An arginine on a helix of the target, the ChiA1-BD-binding domain protein, lay within reach of two different helices of the starting design, a 64-residue minibinder. All structures here were predicted, and every statement about binding rests on computed assessments of their interfaces, not on measurement.

Target sequence: MTQTERARQLRPYIIKASASLTDADAVKAKELYDRWTAGMSVEVNDRLVYADRLYRVTQAHTTQEGWEPDKVPALFTVIDETHAGTQDDPIPAAKGMEYTYGLYYTDPEDGKLYRCERTGEQPGGKVTLQFLPHELVGLYFTEV

Starting binder sequence: MSEEEENRLEFRFGRKQERAFLRRNGRSGMDPLDFINKDPRLKREYDRAQDQADREYERAKRRQ

The two are predicted to dock like this:
């Protein structure tokens, strides 16, 4: 078996592995996934890169301008990303996102910094929220 | 084109041809590795699809 034949035999395993990666591993290997562009036919659970963030498709559709992943939480969920969630490296917030208590987020609408926290919740606990931090001040976020 | 973009392009055409192969055989959504190695006819068809992906990738790479 030649080296070229072996490389070709590995490609389906690489494609399978990319689809099977955990979200934590997928964000470390974003080059395995297509960039979002308008006109793509996408299926549920496809992963796409947009603006250097990894997203998962939640409903099959054909992509189009105006339906970018960061604008349509009905069609995309942002996957955990490489930001540390510290005050100096906050996570860009998005609607429909899973938030972690104790981490810091920037709100894309007002540009401000928020800490995810709630009385009775422990740091590291998670919550999925359909609103941005500025909409939930006093409930799930404190402006920093 | 960066190495990262070359990898994405290669996998784009690989996935595209794999999906087309699955549709033609009524196996959309399935993992080809579960069955192609058990059926020599399907294996040859899958390999031809991946040959086409290689040609598409090389053409696209030259246009960059």
């Amino acid at each position: 078996m030649t080296q070229t034949e072996r490389a070709r035999q590995l490609r389906p395993y690489i494609i399978k592995a990319s689809a099977s990666l955990t979200d934590a591993d997928a964000v470390k290997a974003k080059e395995l996934y297509d960039r979002w562009t308008a006109g793509m036919s996408v299926e549920v659970n496809d992963r796409l890169v947009y603006a250097d963030r990894l997203y998962r498709v939640t409903q099959a559709h054909t992509t189009q301008e105006g339906w970018e992943p960061d604008k349509v939480p009905a069609l995309f969920t942002v996957i955990d990303e490489t930001h540390a969630g510290t005050q100096d490296d906050p996570i860009p917030a998005a609607k429909g996102m899973e938030y972690t208590y104790g981490l810091y987020y920037t709100d894309p609408e007002d540009g401000k910094l928020y800490r995810c926290e709630r009385t009775g919740e422990q740091p590291g606990g998670k919550v999925t929220l359909q609103f941005l931090p500025h909409e939930l001040v006093g409930l799930y976020f404190t402006e920093v | 084109m960066s190495e990262e973009e070359e990898n994405r392009l290669e996998f784009r055409f690989g996935r595209k041809q794999e999906r087309a192969f699955l549709r033609r055989n009524g196996r959309s959504g399935m993992d080809p590795l579960d069955f192609i190695n058990k059926d020599p006819r399907l294996k040859r068809e899958y390999d031809r699809a991946q040959d086409q992906a290689d040609r598409e990738y090389e053409r696209a790479k030259r246009r960059q």

That arginine, target Arg11, formed salt bridges with Glu10 in the binder's first helix and Asp54 in its third. The first helix also ran past target Ile14, Ile15 and Asp34, the second rested on target Pro12 and Tyr13, and the third met target Arg8. Each variant carried one or more replacements in the template, meaning the best binder so far.

## Variant 1: position 51

Glycine in place of Asp51 removed a third-helix side chain that had formed a salt bridge with target Arg8. With this replacement, the binder was predicted to bind far less tightly. No reliable pose emerged. Losing a polar partner for the arginine may have mattered, as may glycine's tendency to loosen helices.

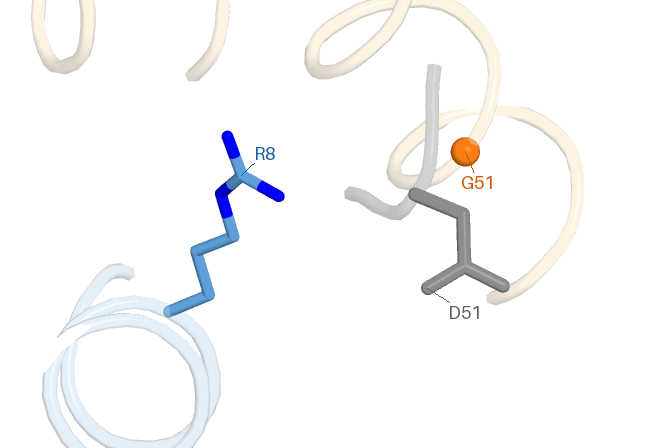
Glycine in place of binder Asp51 near target Arg8, with the old side chain gray, the new residue orange and the target blue. In every panel, a dashed line is a polar contact in that particular model; some don't hold up in repeat predictions, and the text doesn't count them.

## Variant 2: position 11

Binder Phe11, in the first helix, packed against target Ile14. When alanine in place of Phe11 was introduced, the modelled complex was much weaker. The binder could not be placed with confidence; a methyl group was probably too small to cover this hydrophobic spot.

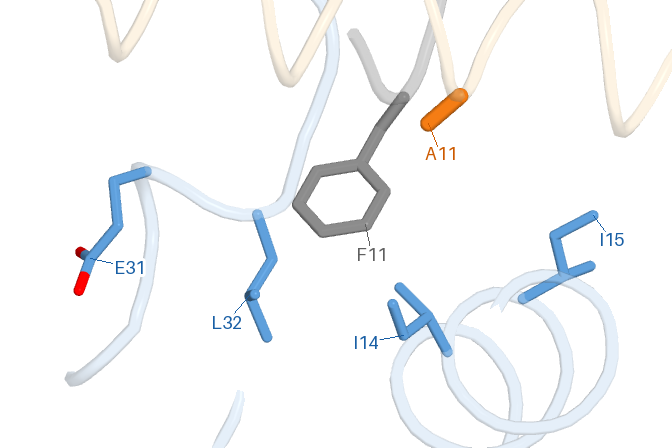
Alanine in place of binder Phe11, with target Ile14, Ile15, Glu31 and Leu32.

## Variant 3: position 15

Binder Arg15, one turn along, lay against target Ile15, hydrogen-bonded to the Leu32 backbone and paired with Asp34. Isoleucine in place of Arg15 left the predicted hold far looser than the template's. The pose was uncertain, but isoleucine can supply neither polar interaction, a likely cause.

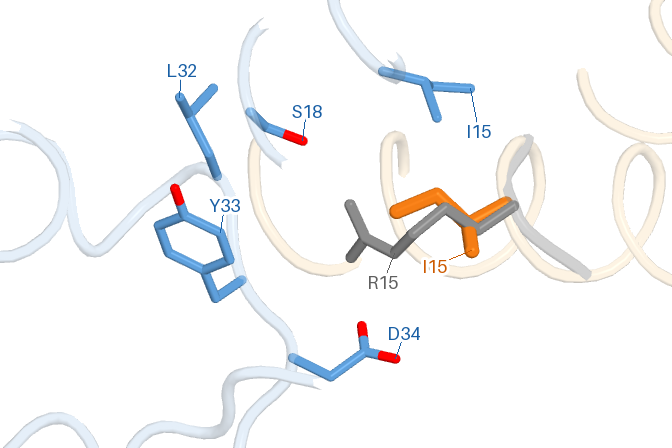
Isoleucine in place of binder Arg15, overlaid on the earlier pose near target Ile15, Leu32 and Asp34.

## Variant 4: positions 11, 33 and 51

This variant put leucine in place of Phe11, phenylalanine in place of Leu33 and isoleucine in place of Asp51. On the target, Phe11 had touched Ile14, second-helix Leu33 had met Pro12, Tyr13 and Lys16, and Asp51 had paired with Arg8. The computed strength of binding shrank sharply. No dependable pose resulted, and no single replacement could be blamed.

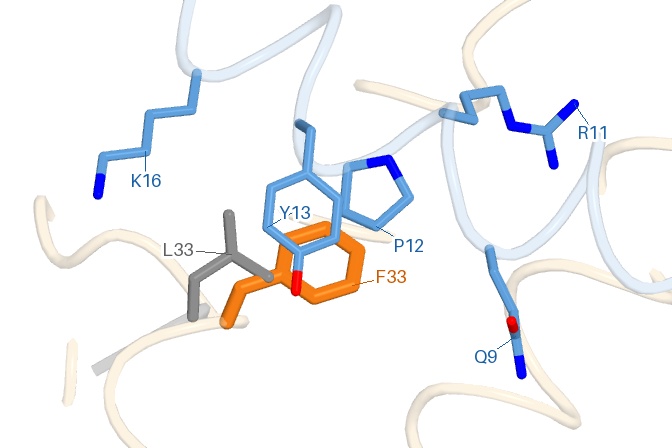
Phenylalanine in place of binder Leu33, overlaid on the earlier pose near target Pro12, Tyr13 and Lys16.

## Variant 5: position 11

Tyrosine in place of Phe11 added a hydroxyl to the ring resting on target Ile14. With it, the binder outperformed the template in predicted binding and became the new template.

Tyr11 touched target Ile14, Ile15 and Leu32 and hydrogen-bonded to the Leu32 backbone, a broader fit that plausibly explained the gain. Nearby, binder Arg12 and Arg15 gained contacts, while binder Glu4, Glu5 and Arg8 lost some.

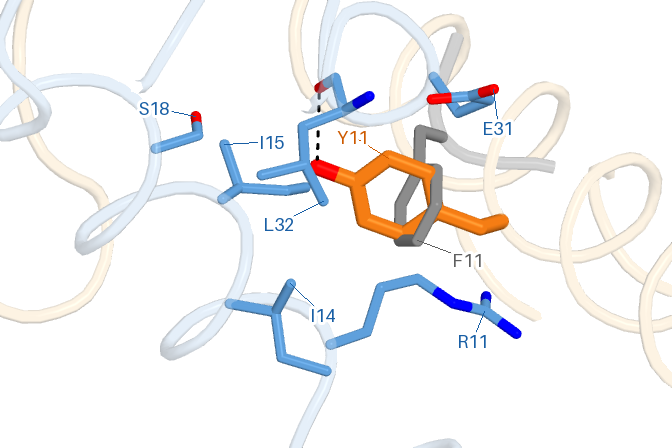
Tyrosine in place of binder Phe11, with target Ile14, Ile15 and Leu32.

## Variant 6: position 61

Binder Lys61, late in the third helix, had no consistent contact with the target. With arginine in place of Lys61, the modelled binder appeared to bind far less tightly. The arginine found no lasting partner either, so the contacts did not explain the result.

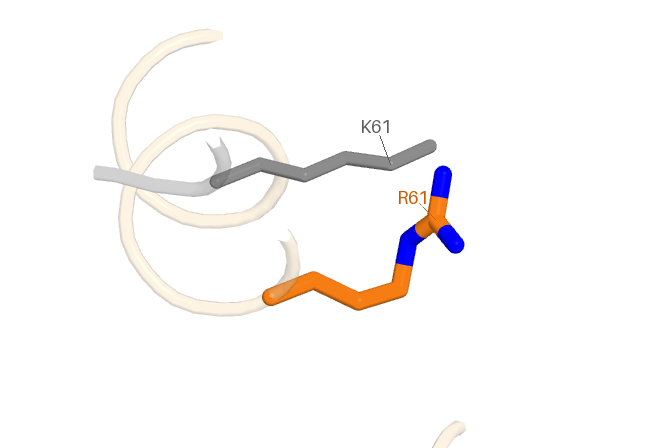
Arginine in place of binder Lys61, with no target residue close enough to draw.

## Variant 7: position 18

Binder Glu18, in the first helix, leaned on target Ile15. When proline in place of Glu18 was introduced, the predicted complex was much weaker. It had no trustworthy pose. Proline lacks the backbone hydrogen that a helix needs and probably distorted this one.

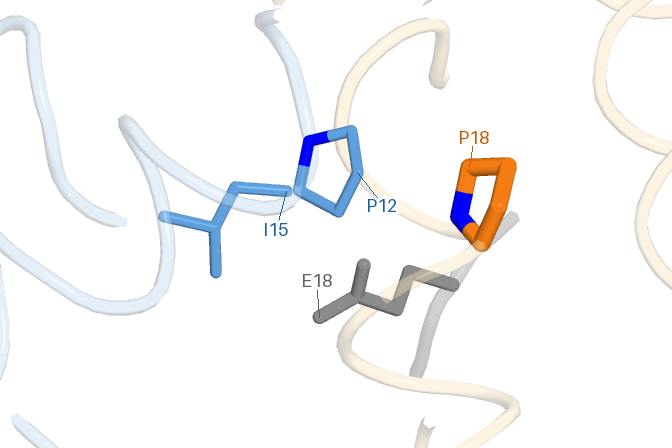
Proline in place of binder Glu18, overlaid on the earlier pose near target Pro12 and Ile15.

## Variant 8: position 10

Binder Glu10 formed a salt bridge with target Arg11. Phenylalanine in place of Glu10 left the computed hold tighter, and it joined Tyr11 in the template.

The pose shifted, and Phe10 packed against target Ala7 and Arg11, with a backbone hydrogen bond to the latter. Binder Glu5 regained its salt bridge to target Arg35, while Tyr11 lost target Ile15 and Leu32. Arginine offers a flat face and a hydrocarbon stem as well as a charge, and covering these may have been worth more than the exposed salt bridge.

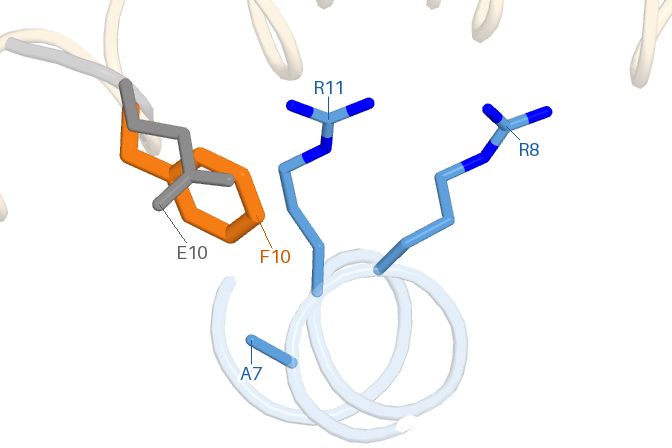
Phenylalanine in place of binder Glu10 near target Ala7, Arg8 and Arg11, with the old binder overlaid on the new pose.

## Variant 9: positions 5, 10 and 19

The first helix received histidine in place of Glu5, leucine in place of Phe10 and tyrosine in place of Arg19. Glu5 had paired with target Arg35, Phe10 had covered target Ala7 and Arg11, and Arg19 had touched target Glu43 and paired with Asp46. For this variant, the expected strength of binding fell steeply. The pose was unresolved; giving up salt bridges and the ring together may have cost too much.

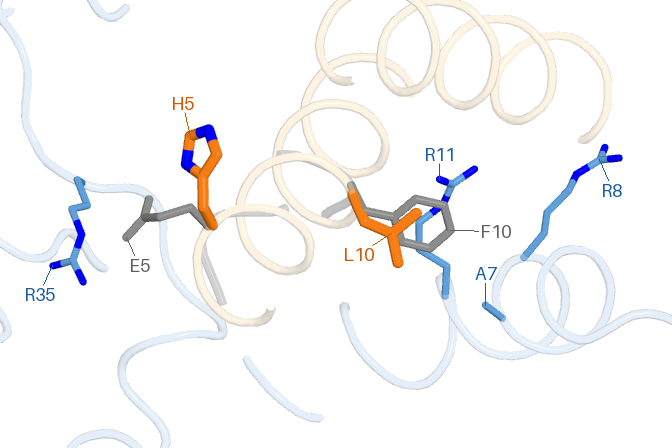
Leucine in place of binder Phe10 and histidine in place of Glu5, with target Ala7, Arg11 and Arg35.

## Variant 10: positions 15, 19 and 31

Binder Arg15, Arg19 and loop residue Asp31 formed salt bridges with target Asp34, Asp46 and Lys16, respectively. With isoleucine in place of Arg15, glutamine in place of Arg19 and asparagine in place of Asp31, the binder was predicted to underperform the template by a wide margin.

In a shifted pose, the isoleucine touched target Ile15, the glutamine reached target Asp34 and the Arg35 backbone, and the asparagine stayed against target Lys16. Neutral contacts apparently could not stand in for the charge pairs, though the separate effects were unknown.

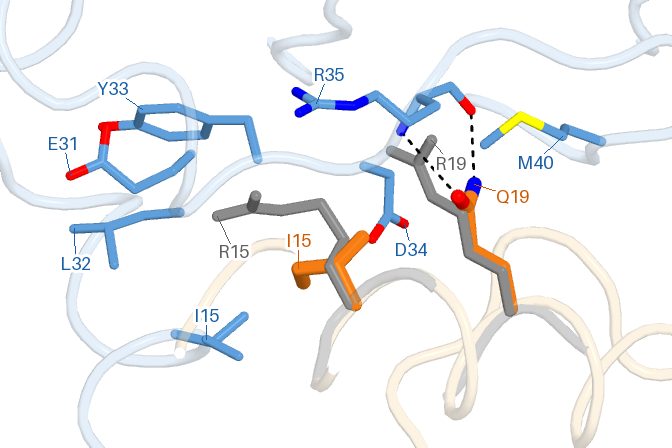
Isoleucine in place of binder Arg15 and glutamine in place of Arg19 near target Ile15, Asp34 and Arg35, with the old binder overlaid on the new pose.

## Variant 11: positions 8, 10 and 33

Binder Arg8 touched target Glu31 and Arg35 and hydrogen-bonded to the Tyr33 backbone. Phe10 covered target Ala7 and Arg11, and Leu33 met target Pro12, Tyr13 and Lys16. With leucine in place of both Arg8 and Phe10, and phenylalanine in place of Leu33, the binder was expected to bind much less tightly.

Binder Leu8 kept only target Glu31, and Phe33 only target Pro12, whereas Leu10 retained the ring's partners and added target Arg8. This suggested trouble at positions 8 and 33 without proving it.

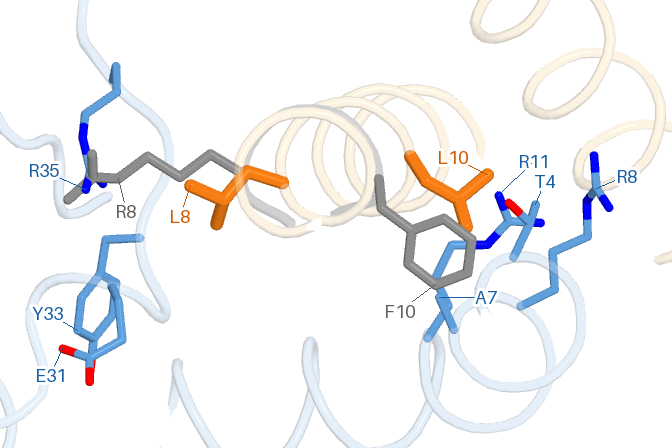
Leucine in place of binder Arg8 and Phe10, with target Ala7, Arg11, Glu31 and Tyr33.

## Variant 12: position 53

Binder Ala53, in the third helix, only grazed target Arg11. When glutamine in place of Ala53 was introduced, the computed complex was far weaker. Gln53 had no stable partner. The first helix gained some contacts, but binder Asp47 and Gln50 lost theirs with target Arg8, so the larger side chain may have unsettled the third helix.

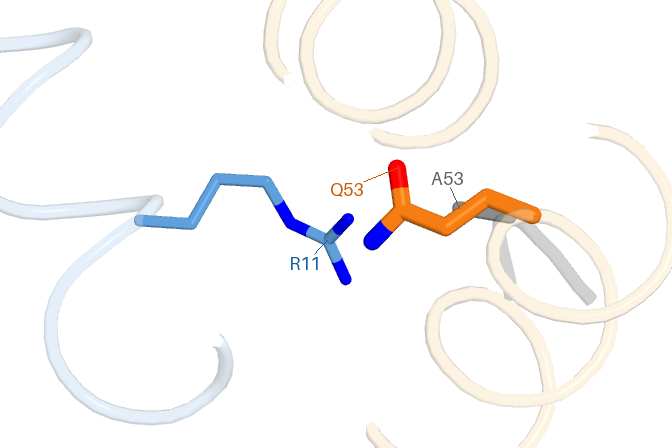
Glutamine in place of binder Ala53, with target Arg11.

## Variant 13: positions 11, 12 and 23

In the binder's first helix, Tyr11 lay against target Arg11 and Ile14, Arg12 touched target Asp34, and Arg23 brushed target Glu43. Leucine in place of Tyr11, histidine in place of Arg12 and tyrosine in place of Arg23 left the predicted hold tighter. All three entered the template.

Leu11 packed against target Ile14 and Leu32, His12 hydrogen-bonded to target Asp34, and Tyr23 made no regular contact. Binder Arg15 also gained target Ile15 and a hydrogen bond to Ser18. The middle of the helix seemed to fit better, though no single replacement could take the credit.

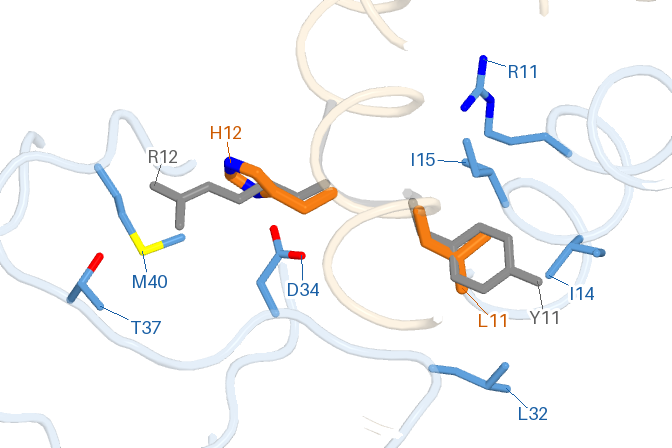
Leucine in place of binder Tyr11 and histidine in place of Arg12, with target Ile14, Leu32 and Asp34.

## Variant 14: positions 14, 19 and 47

Binder Gly14 skimmed target Arg11 and Ile15, Arg19 paired with target Asp46, and third-helix Asp47 made a backbone hydrogen bond to target Arg8. For the variant with leucine in place of Gly14, glutamate in place of Arg19 and phenylalanine in place of Asp47, modelled binding strength shrank greatly. No convincing pose remained. Crowding at position 14 was one possible cause, and repulsion between Glu19 and the target's acids another.

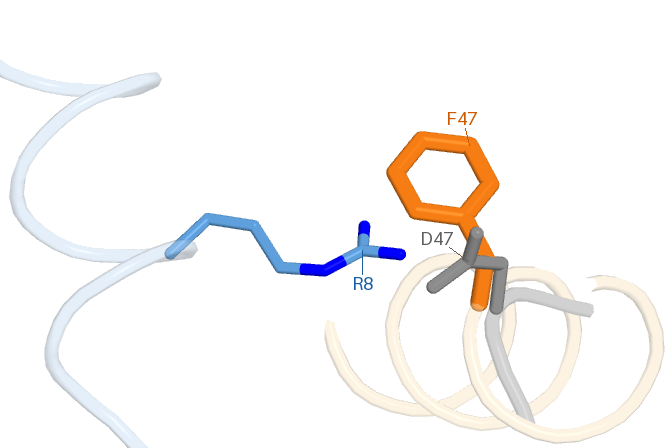
Phenylalanine in place of binder Asp47, overlaid on the earlier pose near target Arg8.

## Variant 15: positions 12, 42 and 50

Binder His12 hydrogen-bonded to target Asp34. In the third helix, Leu42 had no regular target partner, while Gln50 touched target Arg8 and hydrogen-bonded to Arg11. With arginine in place of His12, alanine in place of Leu42 and phenylalanine in place of Gln50, the binder fell far short of the template in predicted binding.

Its placement was uncertain. Earlier templates had accommodated Arg12, so suspicion fell more on the loss of Gln50's hydrogen bonds or of Leu42's possible support for the fold.

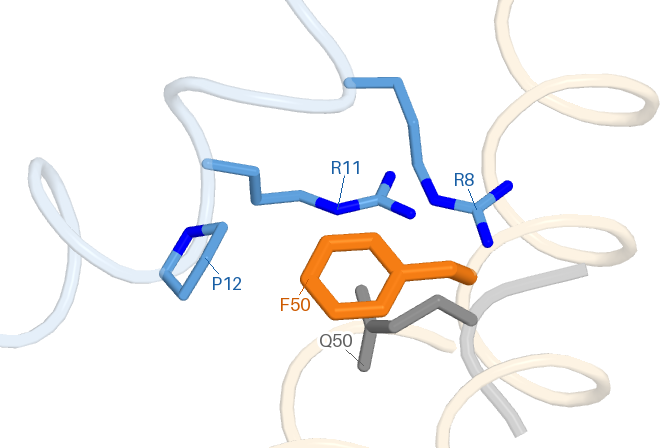
Phenylalanine in place of binder Gln50, overlaid on the earlier pose near target Arg8, Arg11 and Pro12.

## Variant 16: position 23

Binder Tyr23 had no persistent target contact. With arginine in place of Tyr23, the binder was predicted to bind about as tightly, and the template kept tyrosine. The restored arginine was similarly unengaged, suggesting that the gain in variant 13 came from Leu11, His12 or both.

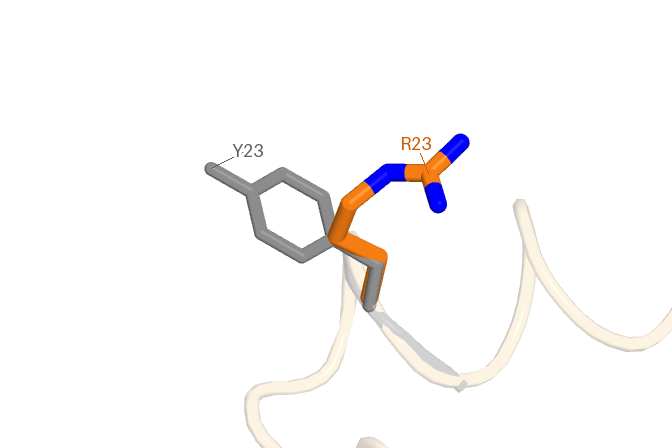
Arginine in place of binder Tyr23, with no target residue near enough to show.

## Variant 17: position 14

Binder Gly14, midway along the first helix, made only glancing contact with target Arg11 and Ile15. When lysine in place of Gly14 was introduced, the modelled complex was much weaker. No clear pose emerged. There was probably little room for a long side chain, and target Arg11 may also have repelled its charge.

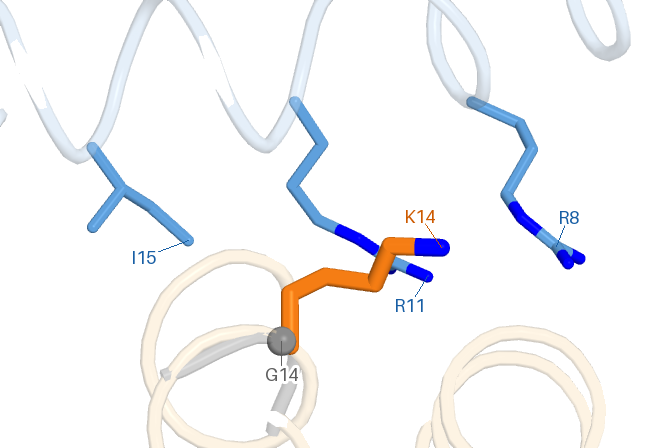
Lysine in place of binder Gly14, overlaid on the earlier pose near target Arg8, Arg11 and Ile15.

## Variant 18: position 51

Binder Asp51 still formed its salt bridge with target Arg8. Threonine in place of Asp51 left the computed hold about as it was, and the template kept aspartate. Thr51 hydrogen-bonded to that arginine, although binder Gln50 stopped packing against it. Set beside the glycine variant, this suggested that a polar partner could suffice without a charge.

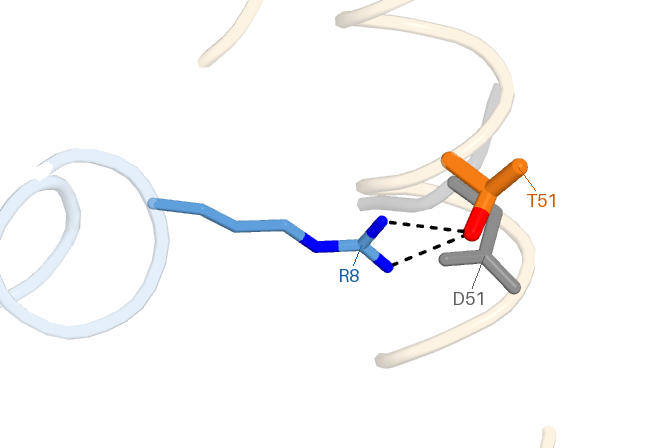
Threonine in place of binder Asp51, with target Arg8.

## Variant 19: position 17

Binder Gln17, in the first helix, did not steadily touch the target. For the variant with histidine in place of Gln17, the predicted strength of binding stayed about the same, and the template was unchanged. Histidine found no partner either, which probably explained the tolerance.

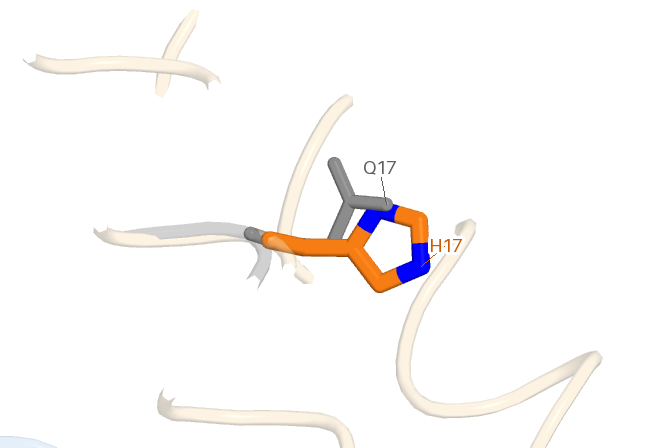
Histidine in place of binder Gln17, with no target residue in drawing range.

## The resulting design

The best design was variant 13, predicted to bind far more tightly than the start. It carried phenylalanine in place of Glu10, leucine in place of Phe11, histidine in place of Arg12 and tyrosine in place of Arg23.

Final binder sequence: MSEEEENRLFLHFGRKQERAFLYRNGRSGMDPLDFINKDPRLKREYDRAQDQADREYERAKRRQ

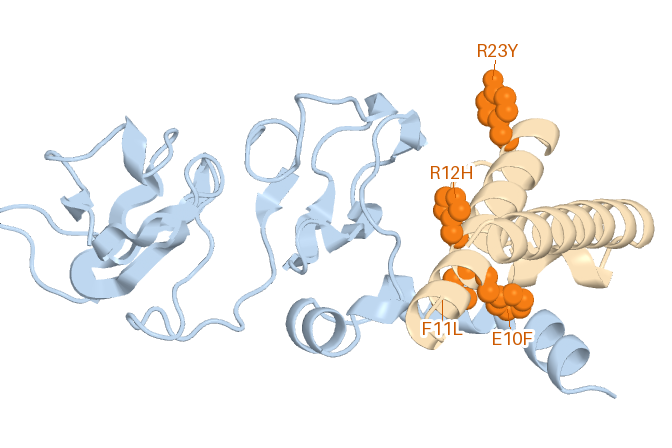
The whole final complex, with the target pale blue, the binder pale orange and side chains that differ from the start as orange spheres.

The predictions favored a first helix with a hydrophobic center and polar partners around it. At binder position 10 they preferred an aromatic ring to an acid over target Ala7 and Arg11. At position 11 they favored a sizeable hydrophobic side chain, such as leucine or tyrosine, against target Ile14 and Leu32. Binder His12 and Arg15 engaged target Asp34, with Arg15 supported by a single replacement.

The best model also had binder Arg8 hydrogen-bonded to the target backbone, Arg19 paired with target Asp46, Asp31 paired with target Lys16, and Leu33 on target Pro12 and Tyr13. These were changed only in combinations, so their individual worth was less certain. Along the third helix, the predictions favored polar partners for target Arg8 and Arg11: Gln50, the untested Asp54, and aspartate or threonine at position 51.

They disfavored alanine at binder position 11, long side chains at 14, proline at 18, glycine at 51 and the removal of several salt bridges at once. Positions 17 and 23 tolerated the changes tried, but glutamine at 53 and arginine at 61 were costly, so having little contact with the target did not make a position safe to change.